Interviewer: The target is the archaeal ribonuclease VapC: MKGKESKLLDSSAWLSYFFGESKKIQAMVESEQLLYTSVISLFEIKRKFLREGIKDGSAALEFIKERSIVVELDEKIAEKAAAISVQKKLHAIDALIYATAIDSNAVLITGDRDFEGIDHAVVIK

The starting nanobody, numbered sequentially, is: EVQLLESGGGLVQPGGSLRLSCAASGRTSNIKIQAWFRQAPGKERELVSEIFFPAITAYADSVKGRFTISRDNSKNTLYLQMNSLKPEDTAVYYCNAGSYRSGRLEFYWGQGTLVTVSS

Here is the predicted structure of the unmutated complex.
Amino acid sequence: MKGKESKLLDSSAWLSYFFGESKKIQAMVESEQLLYTSVISLFEIKRKFLREGIKDGSAALEFIKERSIVVELDEKIAEKAAAISVQKKLHAIDALIYATAIDSNAVLITGDRDFEGIDHAVVIK
Amino acid sequence: EVQLLESGGGLVQPGGSLRLSCAASGRTSNIKIQAWFRQAPGKERELVSEIFFPAITAYADSVKGRFTISRDNSKNTLYLQMNSLKPEDTAVYYCNAGSYRSGRLEFYWGQGTLVTVSS
Repeated sequence: MKGKESKLLDSSAWLSYFFGESKKIQAMVESEQLLYTSVISLFEIKRKFLREGIKDGSAALEFIKERSIVVELDEKIAEKAAAISVQKKLHAIDALIYATAIDSNAVLITGDRDFEGIDHAVVIK
Repeated sequence: EVQLLESGGGLVQPGGSLRLSCAASGRTSNIKIQAWFRQAPGKERELVSEIFFPAITAYADSVKGRFTISRDNSKNTLYLQMNSLKPEDTAVYYCNAGSYRSGRLEFYWGQGTLVTVSS
């Protein structure tokens, strides 16, 4: 029996939602779908706001925490990500986020073209 | 290239109401995040409220239930409805806009409008 497919949005997908850049991502976020977020994506988004201005991104981060399940980085995900990084030639952060999606039985939703052609990842343009 | 002009500040008694407006001009099509900040004498500037696409809002705890942020896209104008005003709300209120372009945020500020809440 197939369960309903879950999705994990990375920082690029969340930013696309907040800036109204993708109708597909908007439909996902505004639906009843179960969504996951890596804790690493919270770091990336907060850092981006801090680098670009005096706002710390707290409204965006609060929304993500309320709308999705934030998945913490543990030993299992870290070790899986190391193997994935080598096997799929992904940078460390990308491998950690991808491993989080796999561990959560979720499809990674991303705007990052580095994930094109990688299974269990959907690149939204 | 974005200019922000606040209006609607003034003197009001405790319990009163004011509506602040912030008219945006220039290259407004890239504005994606808008906010109100305030700065009371001797204090650091603080975020009061912000609004993201499509209608995600956030408020400082001190103003929740009393202040409402909104925008009118046809007029490129951001509003702050302030009800049940307290002396602690006395501050210069600043409009803030974030322009998002090519993955980069750039923030613009208005000159501020003074709100004084005094009996």

Designer: All structures and outcomes here are computational predictions, not measurements.

Interviewer: Do K32W, N96Y and F107W together compromise binding relative to the starting design?

Designer: Yes, predicted binding is weaker. Originally, the binder's Lys32 rests on target Phe19, Asn96 grazes target Lys55, and Phe107 lies against target Phe49 and Glu52. The candidate has no reliable pose, and no single substitution can be blamed. The starting design remains the current lead.

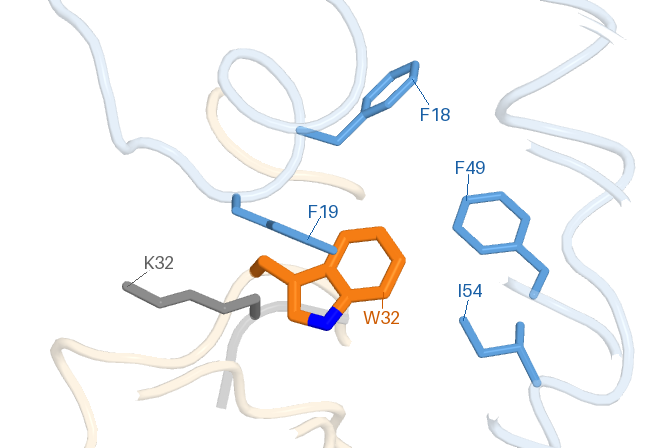
K32W near target Phe18, Phe19, Phe49 and Ile54, with the old side chain gray, the new one orange and target residues blue. Throughout, dashed lines are the polar contacts of just the one model drawn; a bond that most other predictions lack is treated as absent in the text.

Interviewer: Is F53I harmful or helpful to the complex?

Designer: Neither; it is predicted to be roughly neutral. Phe53, in the binder's CDR2, touches target Gly20 and Gln26. The isoleucine candidate cannot be placed confidently, so contacts don't explain the tie, and the lead stays.

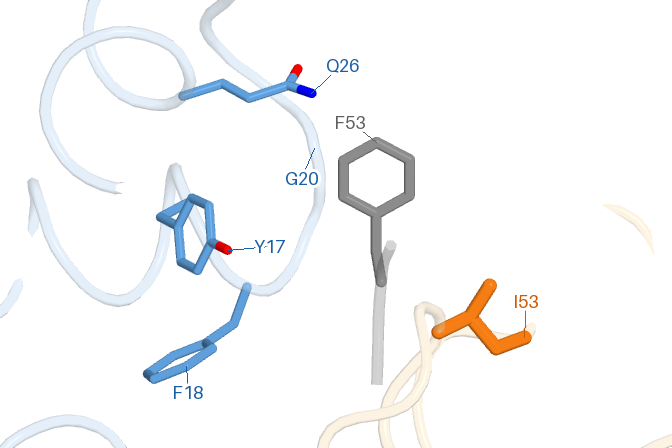
F53I near target Tyr17, Phe18, Gly20 and Gln26.

Interviewer: What does P54S do to affinity?

Designer: It raises predicted affinity greatly. The binder's Pro54 leans on target Tyr17. Serine instead sits against target Phe18 and makes backbone and side-chain hydrogen bonds to its backbone, while binder Phe52 picks up target Phe19. Proline has no amide hydrogen to donate, so replacing it plausibly lets CDR2 pair with the target's main chain. This becomes the current lead.

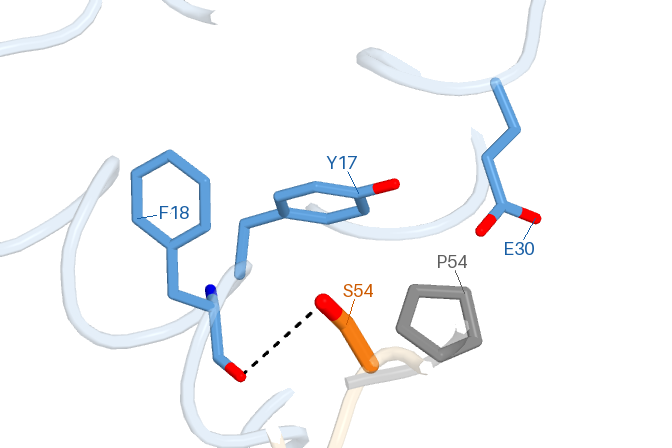
P54S near target Tyr17, Phe18 and Glu30.

Interviewer: Is the L105W candidate likely to gain or lose affinity?

Designer: It is likely to lose a great deal. Leu105, in the binder's CDR3, nestles against target Lys48, Phe49 and Glu52. Tryptophan may be too bulky there, though no dependable pose emerges to show it. Leucine stays.

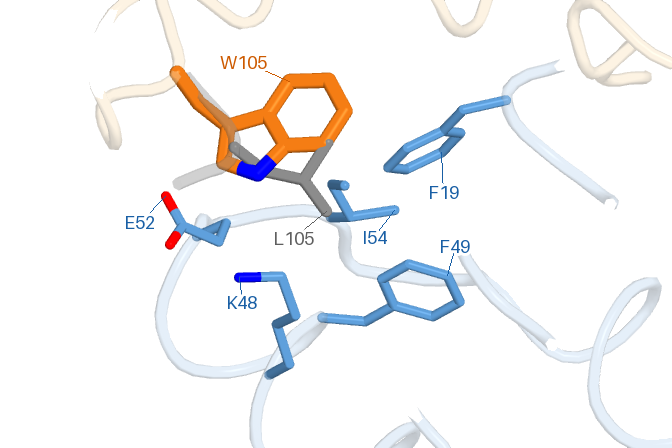
L105W near target Phe19, Lys48, Phe49, Glu52 and Ile54.

Interviewer: Do F53R, S54G and L105F together disrupt association?

Designer: Yes, severely in the prediction. Binder Arg53 forms a salt bridge with target Glu30 and a hydrogen bond to Tyr17's backbone, but loses Phe53's backbone bond to target Phe18. Gly54 gives up serine's contacts. Phe105 exchanges target Lys48 and Phe49 for Phe19 and Ile54, and hydrogen-bonds to Glu52. The new contacts apparently don't repay the losses, and the lead is unchanged.

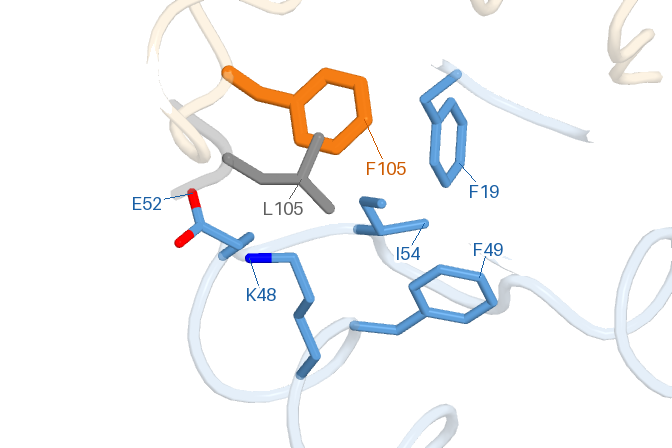
L105F near target Phe19, Lys48, Phe49, Glu52 and Ile54.

Interviewer: Do S54G, I56V and L105W compromise binding relative to the current lead?

Designer: Yes, predicted binding is far weaker, with no trustworthy pose. The set alters the binder's hydrogen-bonding Ser54 and its Ile56, which covers target Tyr17, Phe18 and Phe63. L105W is already costly alone, so this says little about the other two. None is kept.

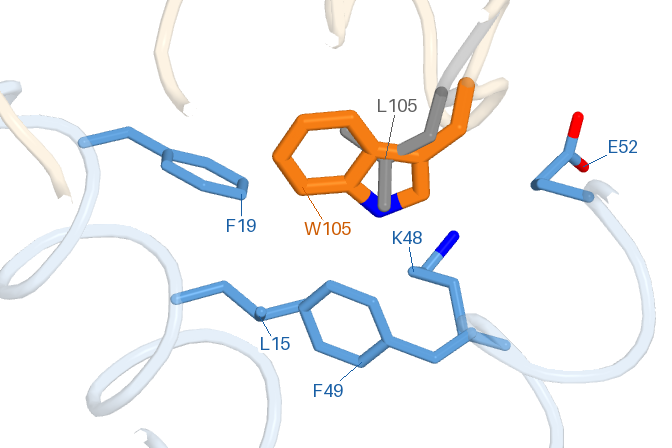
L105W, overlaid on the earlier design's pose, near target Leu15, Phe19, Lys48, Phe49 and Glu52.

Interviewer: Is F53R alone harmful or helpful?

Designer: Very helpful, by prediction. The binder's Arg53 keeps the backbone bond to target Phe18 and the contact with Phe19, dropping Gly20. Elsewhere, binder Lys32 gains a salt bridge with target Glu21 and binder Tyr100 reaches target Lys48, though binder Phe52 leaves target Ala60. Arginine makes no salt bridge itself, so the benefit may be indirect. This is the new lead, which shows that a losing combination can hide a useful substitution.

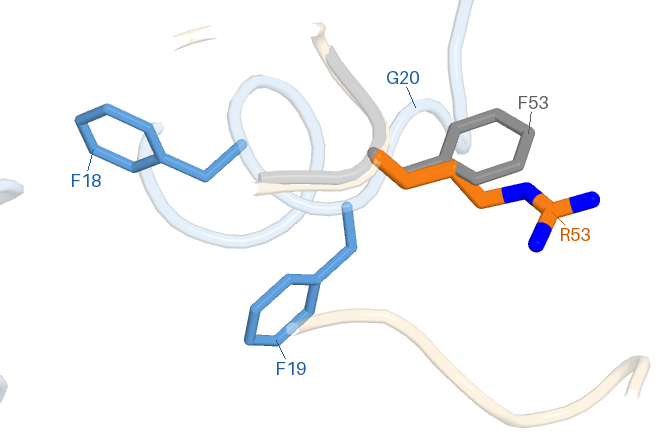
F53R near target Phe18, Phe19 and Gly20.

Interviewer: What do K32N, S54F and Y100F do to affinity?

Designer: They sharply reduce predicted affinity, and the binder shifts. Its Asn32 cannot keep the salt bridge to target Glu21, and Phe54 lacks serine's bonds to target Phe18. Phe100 spreads over target Ser12, Leu15, Ser16, Phe19 and Glu21, but binder Arg53 loses its backbone bond and binder Glu50 its salt bridge to target Lys55. Extra packing seems a poor trade for these polar anchors, so the lead stands.

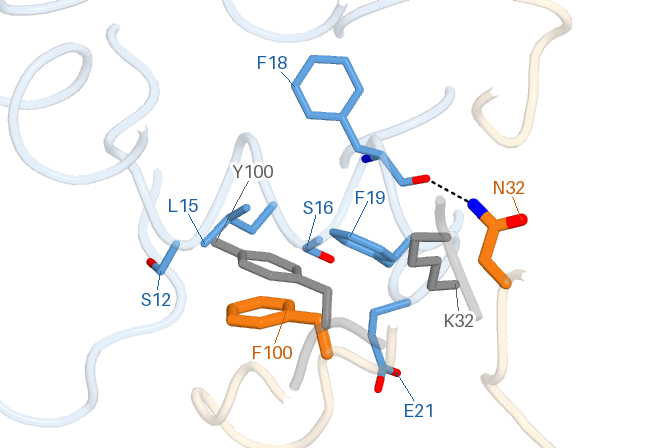
Y100F and K32N near target Ser12, Leu15, Ser16, Phe18, Phe19 and Glu21, with the old binder overlaid on the new pose.

Interviewer: Is F107G likely to gain or lose affinity?

Designer: A large loss is expected. The binder's CDR3 Phe107 covers target Glu52, Ile54 and Lys55, whereas glycine makes no lasting contact. Binder Ile33 also leaves target Phe19 and Phe49, and Glu50 loses its salt bridge, despite small gains at target Ala59 and Ala60. The ring probably steadies the wider interface, and it stays.

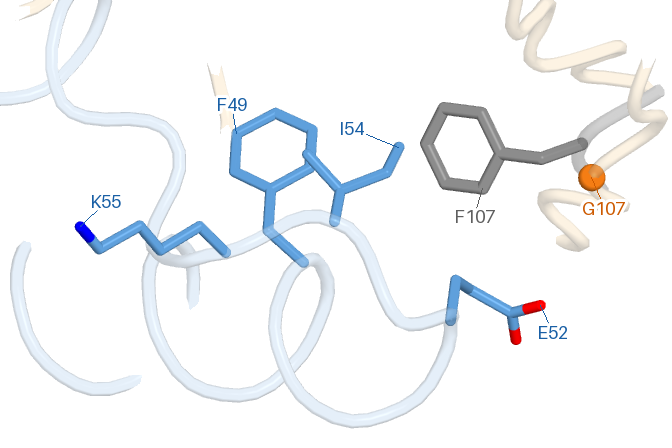
F107G near target Phe49, Glu52, Ile54 and Lys55.

Interviewer: Does R53G disrupt association?

Designer: Yes, modelled association is much weaker. Binder Gly53 retains the backbone bond to target Phe18 but loses Phe19. The pose moves, breaking binder Lys32's salt bridge and separating binder Ile33 and Phe37 from target Phe49 and Lys55. Glycine's flexibility may loosen the loop. Arginine is retained.

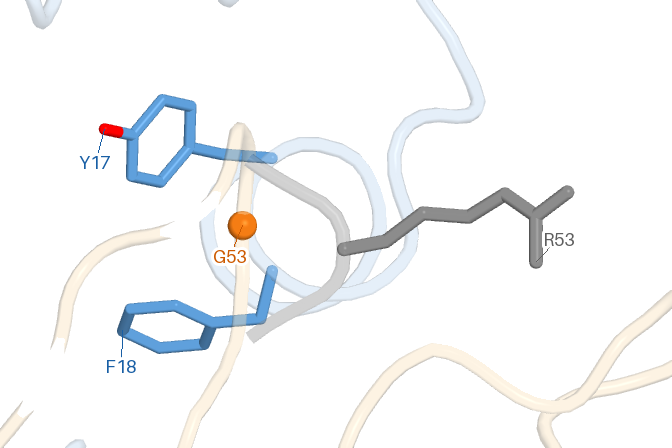
R53G near target Tyr17 and Phe18, with the old binder overlaid on the new pose.

Interviewer: Do F52M, R53Y and F107A compromise binding?

Designer: Yes, heavily in the model. Binder Met52 keeps target Phe18 and trades Phe19 for Ala59 and Ala60. Tyr53 touches target Phe19 and Gly20 without the backbone bond, and Ala107 only brushes target Glu52. Both salt bridges disappear. That echoes the cost of removing the ring at 107, but the substitutions can't be separated, and none carries forward.

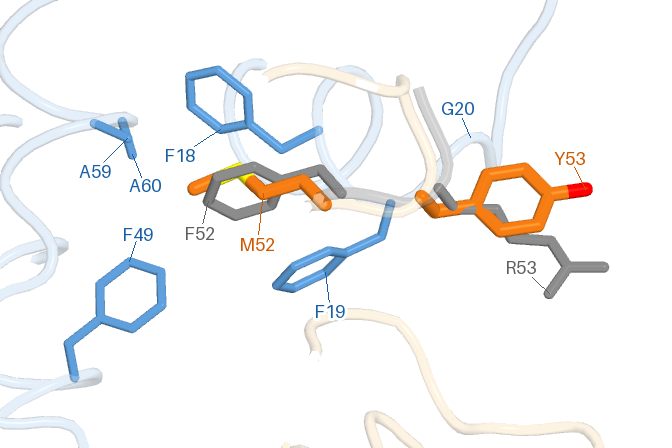
F52M and R53Y near target Phe18, Phe19, Gly20, Phe49, Ala59 and Ala60.

Interviewer: Is F52A harmful or helpful?

Designer: It is predicted to be very harmful. The binder's Phe52 lies against target Phe18 and Phe19. A methyl group presumably cannot cover that aromatic surface, although the candidate's placement is too uncertain to confirm it. Phenylalanine stays.

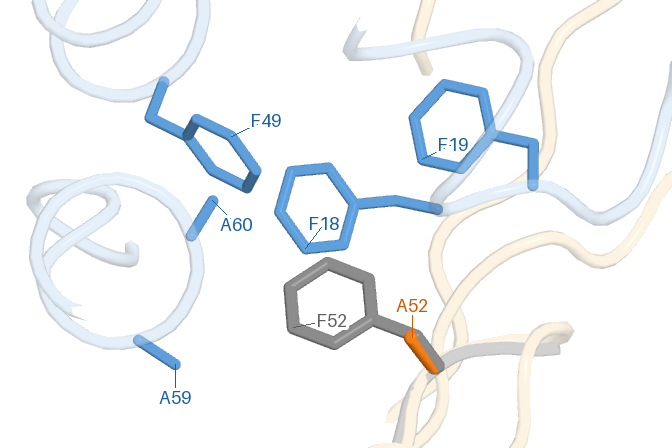
F52A, overlaid on the earlier design's pose, near target Phe18, Phe19, Phe49, Ala59 and Ala60.

Interviewer: What do K32Y, F52M and Y100L do to affinity?

Designer: Computed affinity falls steeply, and no convincing pose forms. All three original binder residues touch target Phe19, while Lys32 also pairs with target Glu21 and Tyr100 meets target Lys48. Disturbing that cluster may be the cause, but individual effects are unresolved. The lead holds.

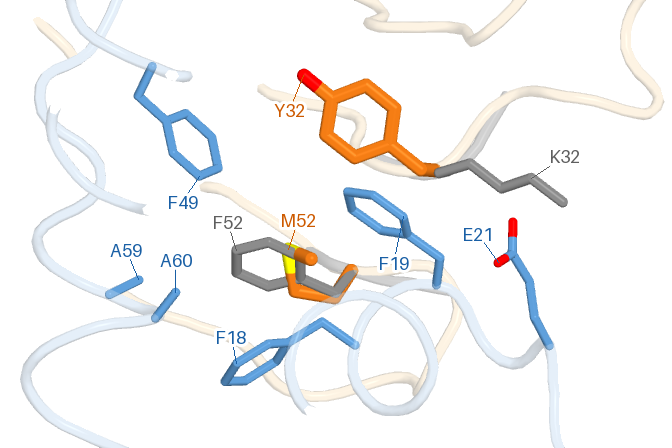
F52M and K32Y, overlaid on the earlier design's pose, near target Phe18, Phe19, Glu21, Phe49, Ala59 and Ala60.

Interviewer: Is a candidate with T28I, N30D and I56V likely to gain or lose affinity?

Designer: It is likely to gain. The binder's CDR1 positions 28 and 30 make no persistent target contact before or after. Val56 keeps isoleucine's contacts with target Phe18 and Phe63 and adds Tyr17, while binder Phe52 regains target Ala60. The smaller side chain may seat CDR2 better, but indirect CDR1 effects can't be excluded. All three enter the current lead.

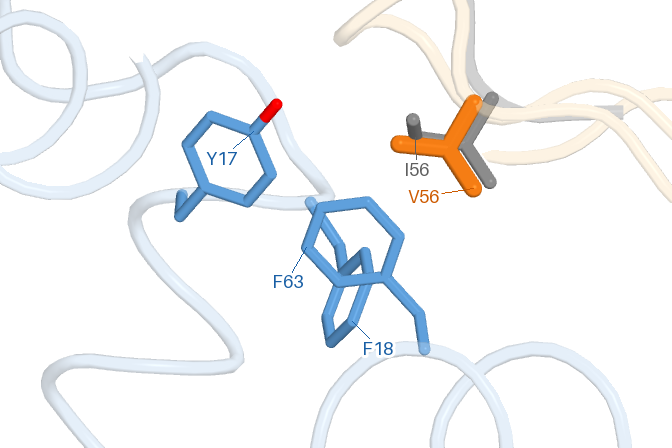
I56V near target Tyr17, Phe18 and Phe63.

Interviewer: Does K32Y alone disrupt association?

Designer: Yes, the predicted disruption is large. The binder's Lys32 lays its hydrocarbon stem on target Phe19 and offers its charge to Glu21. Tyrosine cannot supply that charge, a plausible explanation that lacks a firm pose to support it. Lysine stays.

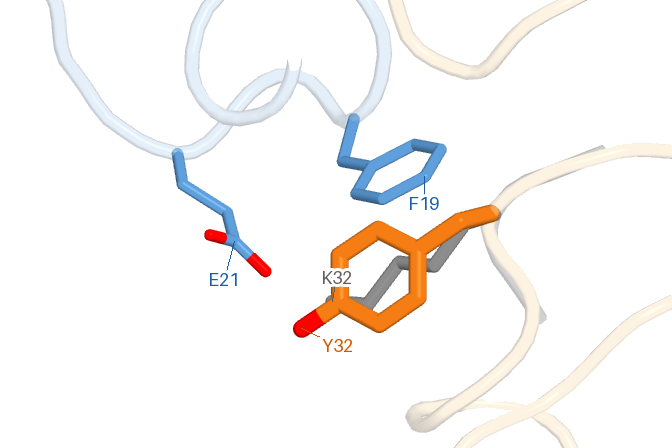
K32Y, overlaid on the earlier design's pose, near target Phe19 and Glu21.

Interviewer: Does F52S compromise binding?

Designer: Yes, predicted binding drops markedly. In this lead, binder Phe52 spans target Phe18, Ala59 and Ala60. Small, polar serine gives no credible pose and, like alanine, probably leaves that hydrophobic patch unfilled. The lead is unchanged.

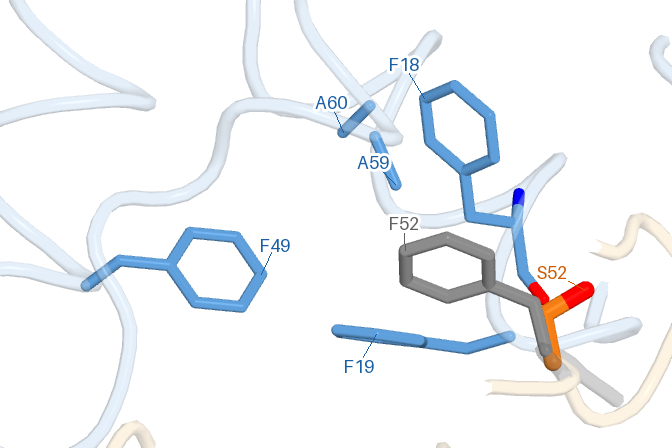
F52S, overlaid on the earlier design's pose, near target Phe18, Phe19, Phe49, Ala59 and Ala60.

Interviewer: Which design is best overall?

Designer: The one carrying T28I, N30D, F53R, P54S and I56V, with a confidently modelled interface and far better predicted binding than the start: EVQLLESGGGLVQPGGSLRLSCAASGRISDIKIQAWFRQAPGKERELVSEIFRSAVTAYADSVKGRFTISRDNSKNTLYLQMNSLKPEDTAVYYCNAGSYRSGRLEFYWGQGTLVTVSS

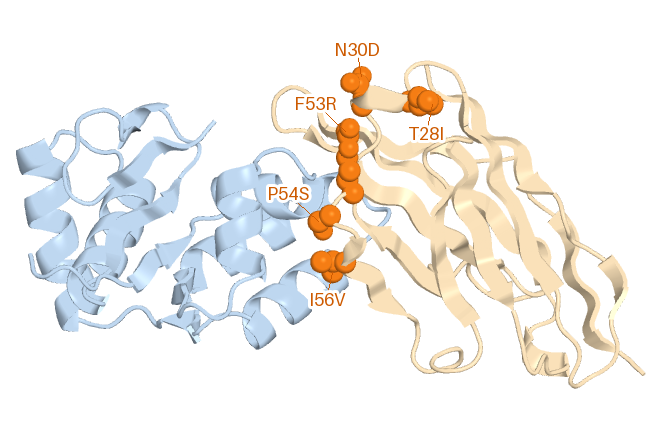
The final complex, with the target pale blue, the binder pale orange and side chains that differ from the start as orange spheres.

Interviewer: What does this target want from a binder?

Designer: The predictions favor a CDR2 that hydrogen-bonds to the backbone of target Phe18, with serine rather than proline at binder position 54 and arginine at 53. Around that, they favor hydrophobic cover: binder Phe52 on target Phe18, Ala59 and Ala60, and a branched aliphatic residue at 56 against target Tyr17, Phe18 and Phe63. In CDR3, they favor Leu105 against target Lys48 and Phe49, and Phe107 over target Glu52, Ile54 and Lys55.

The best model also pairs binder Lys32 with target Glu21 and binder Glu50 with target Lys55, while binder Ile33 and Tyr100 rest on target Phe19, though positions 33, 50 and 100 are never changed alone. The predictions argue against small residues at binder position 52, glycine at 53 or 107, tyrosine at 32 and tryptophan at 105, and against adding contacts at the expense of the backbone bonds and salt bridges.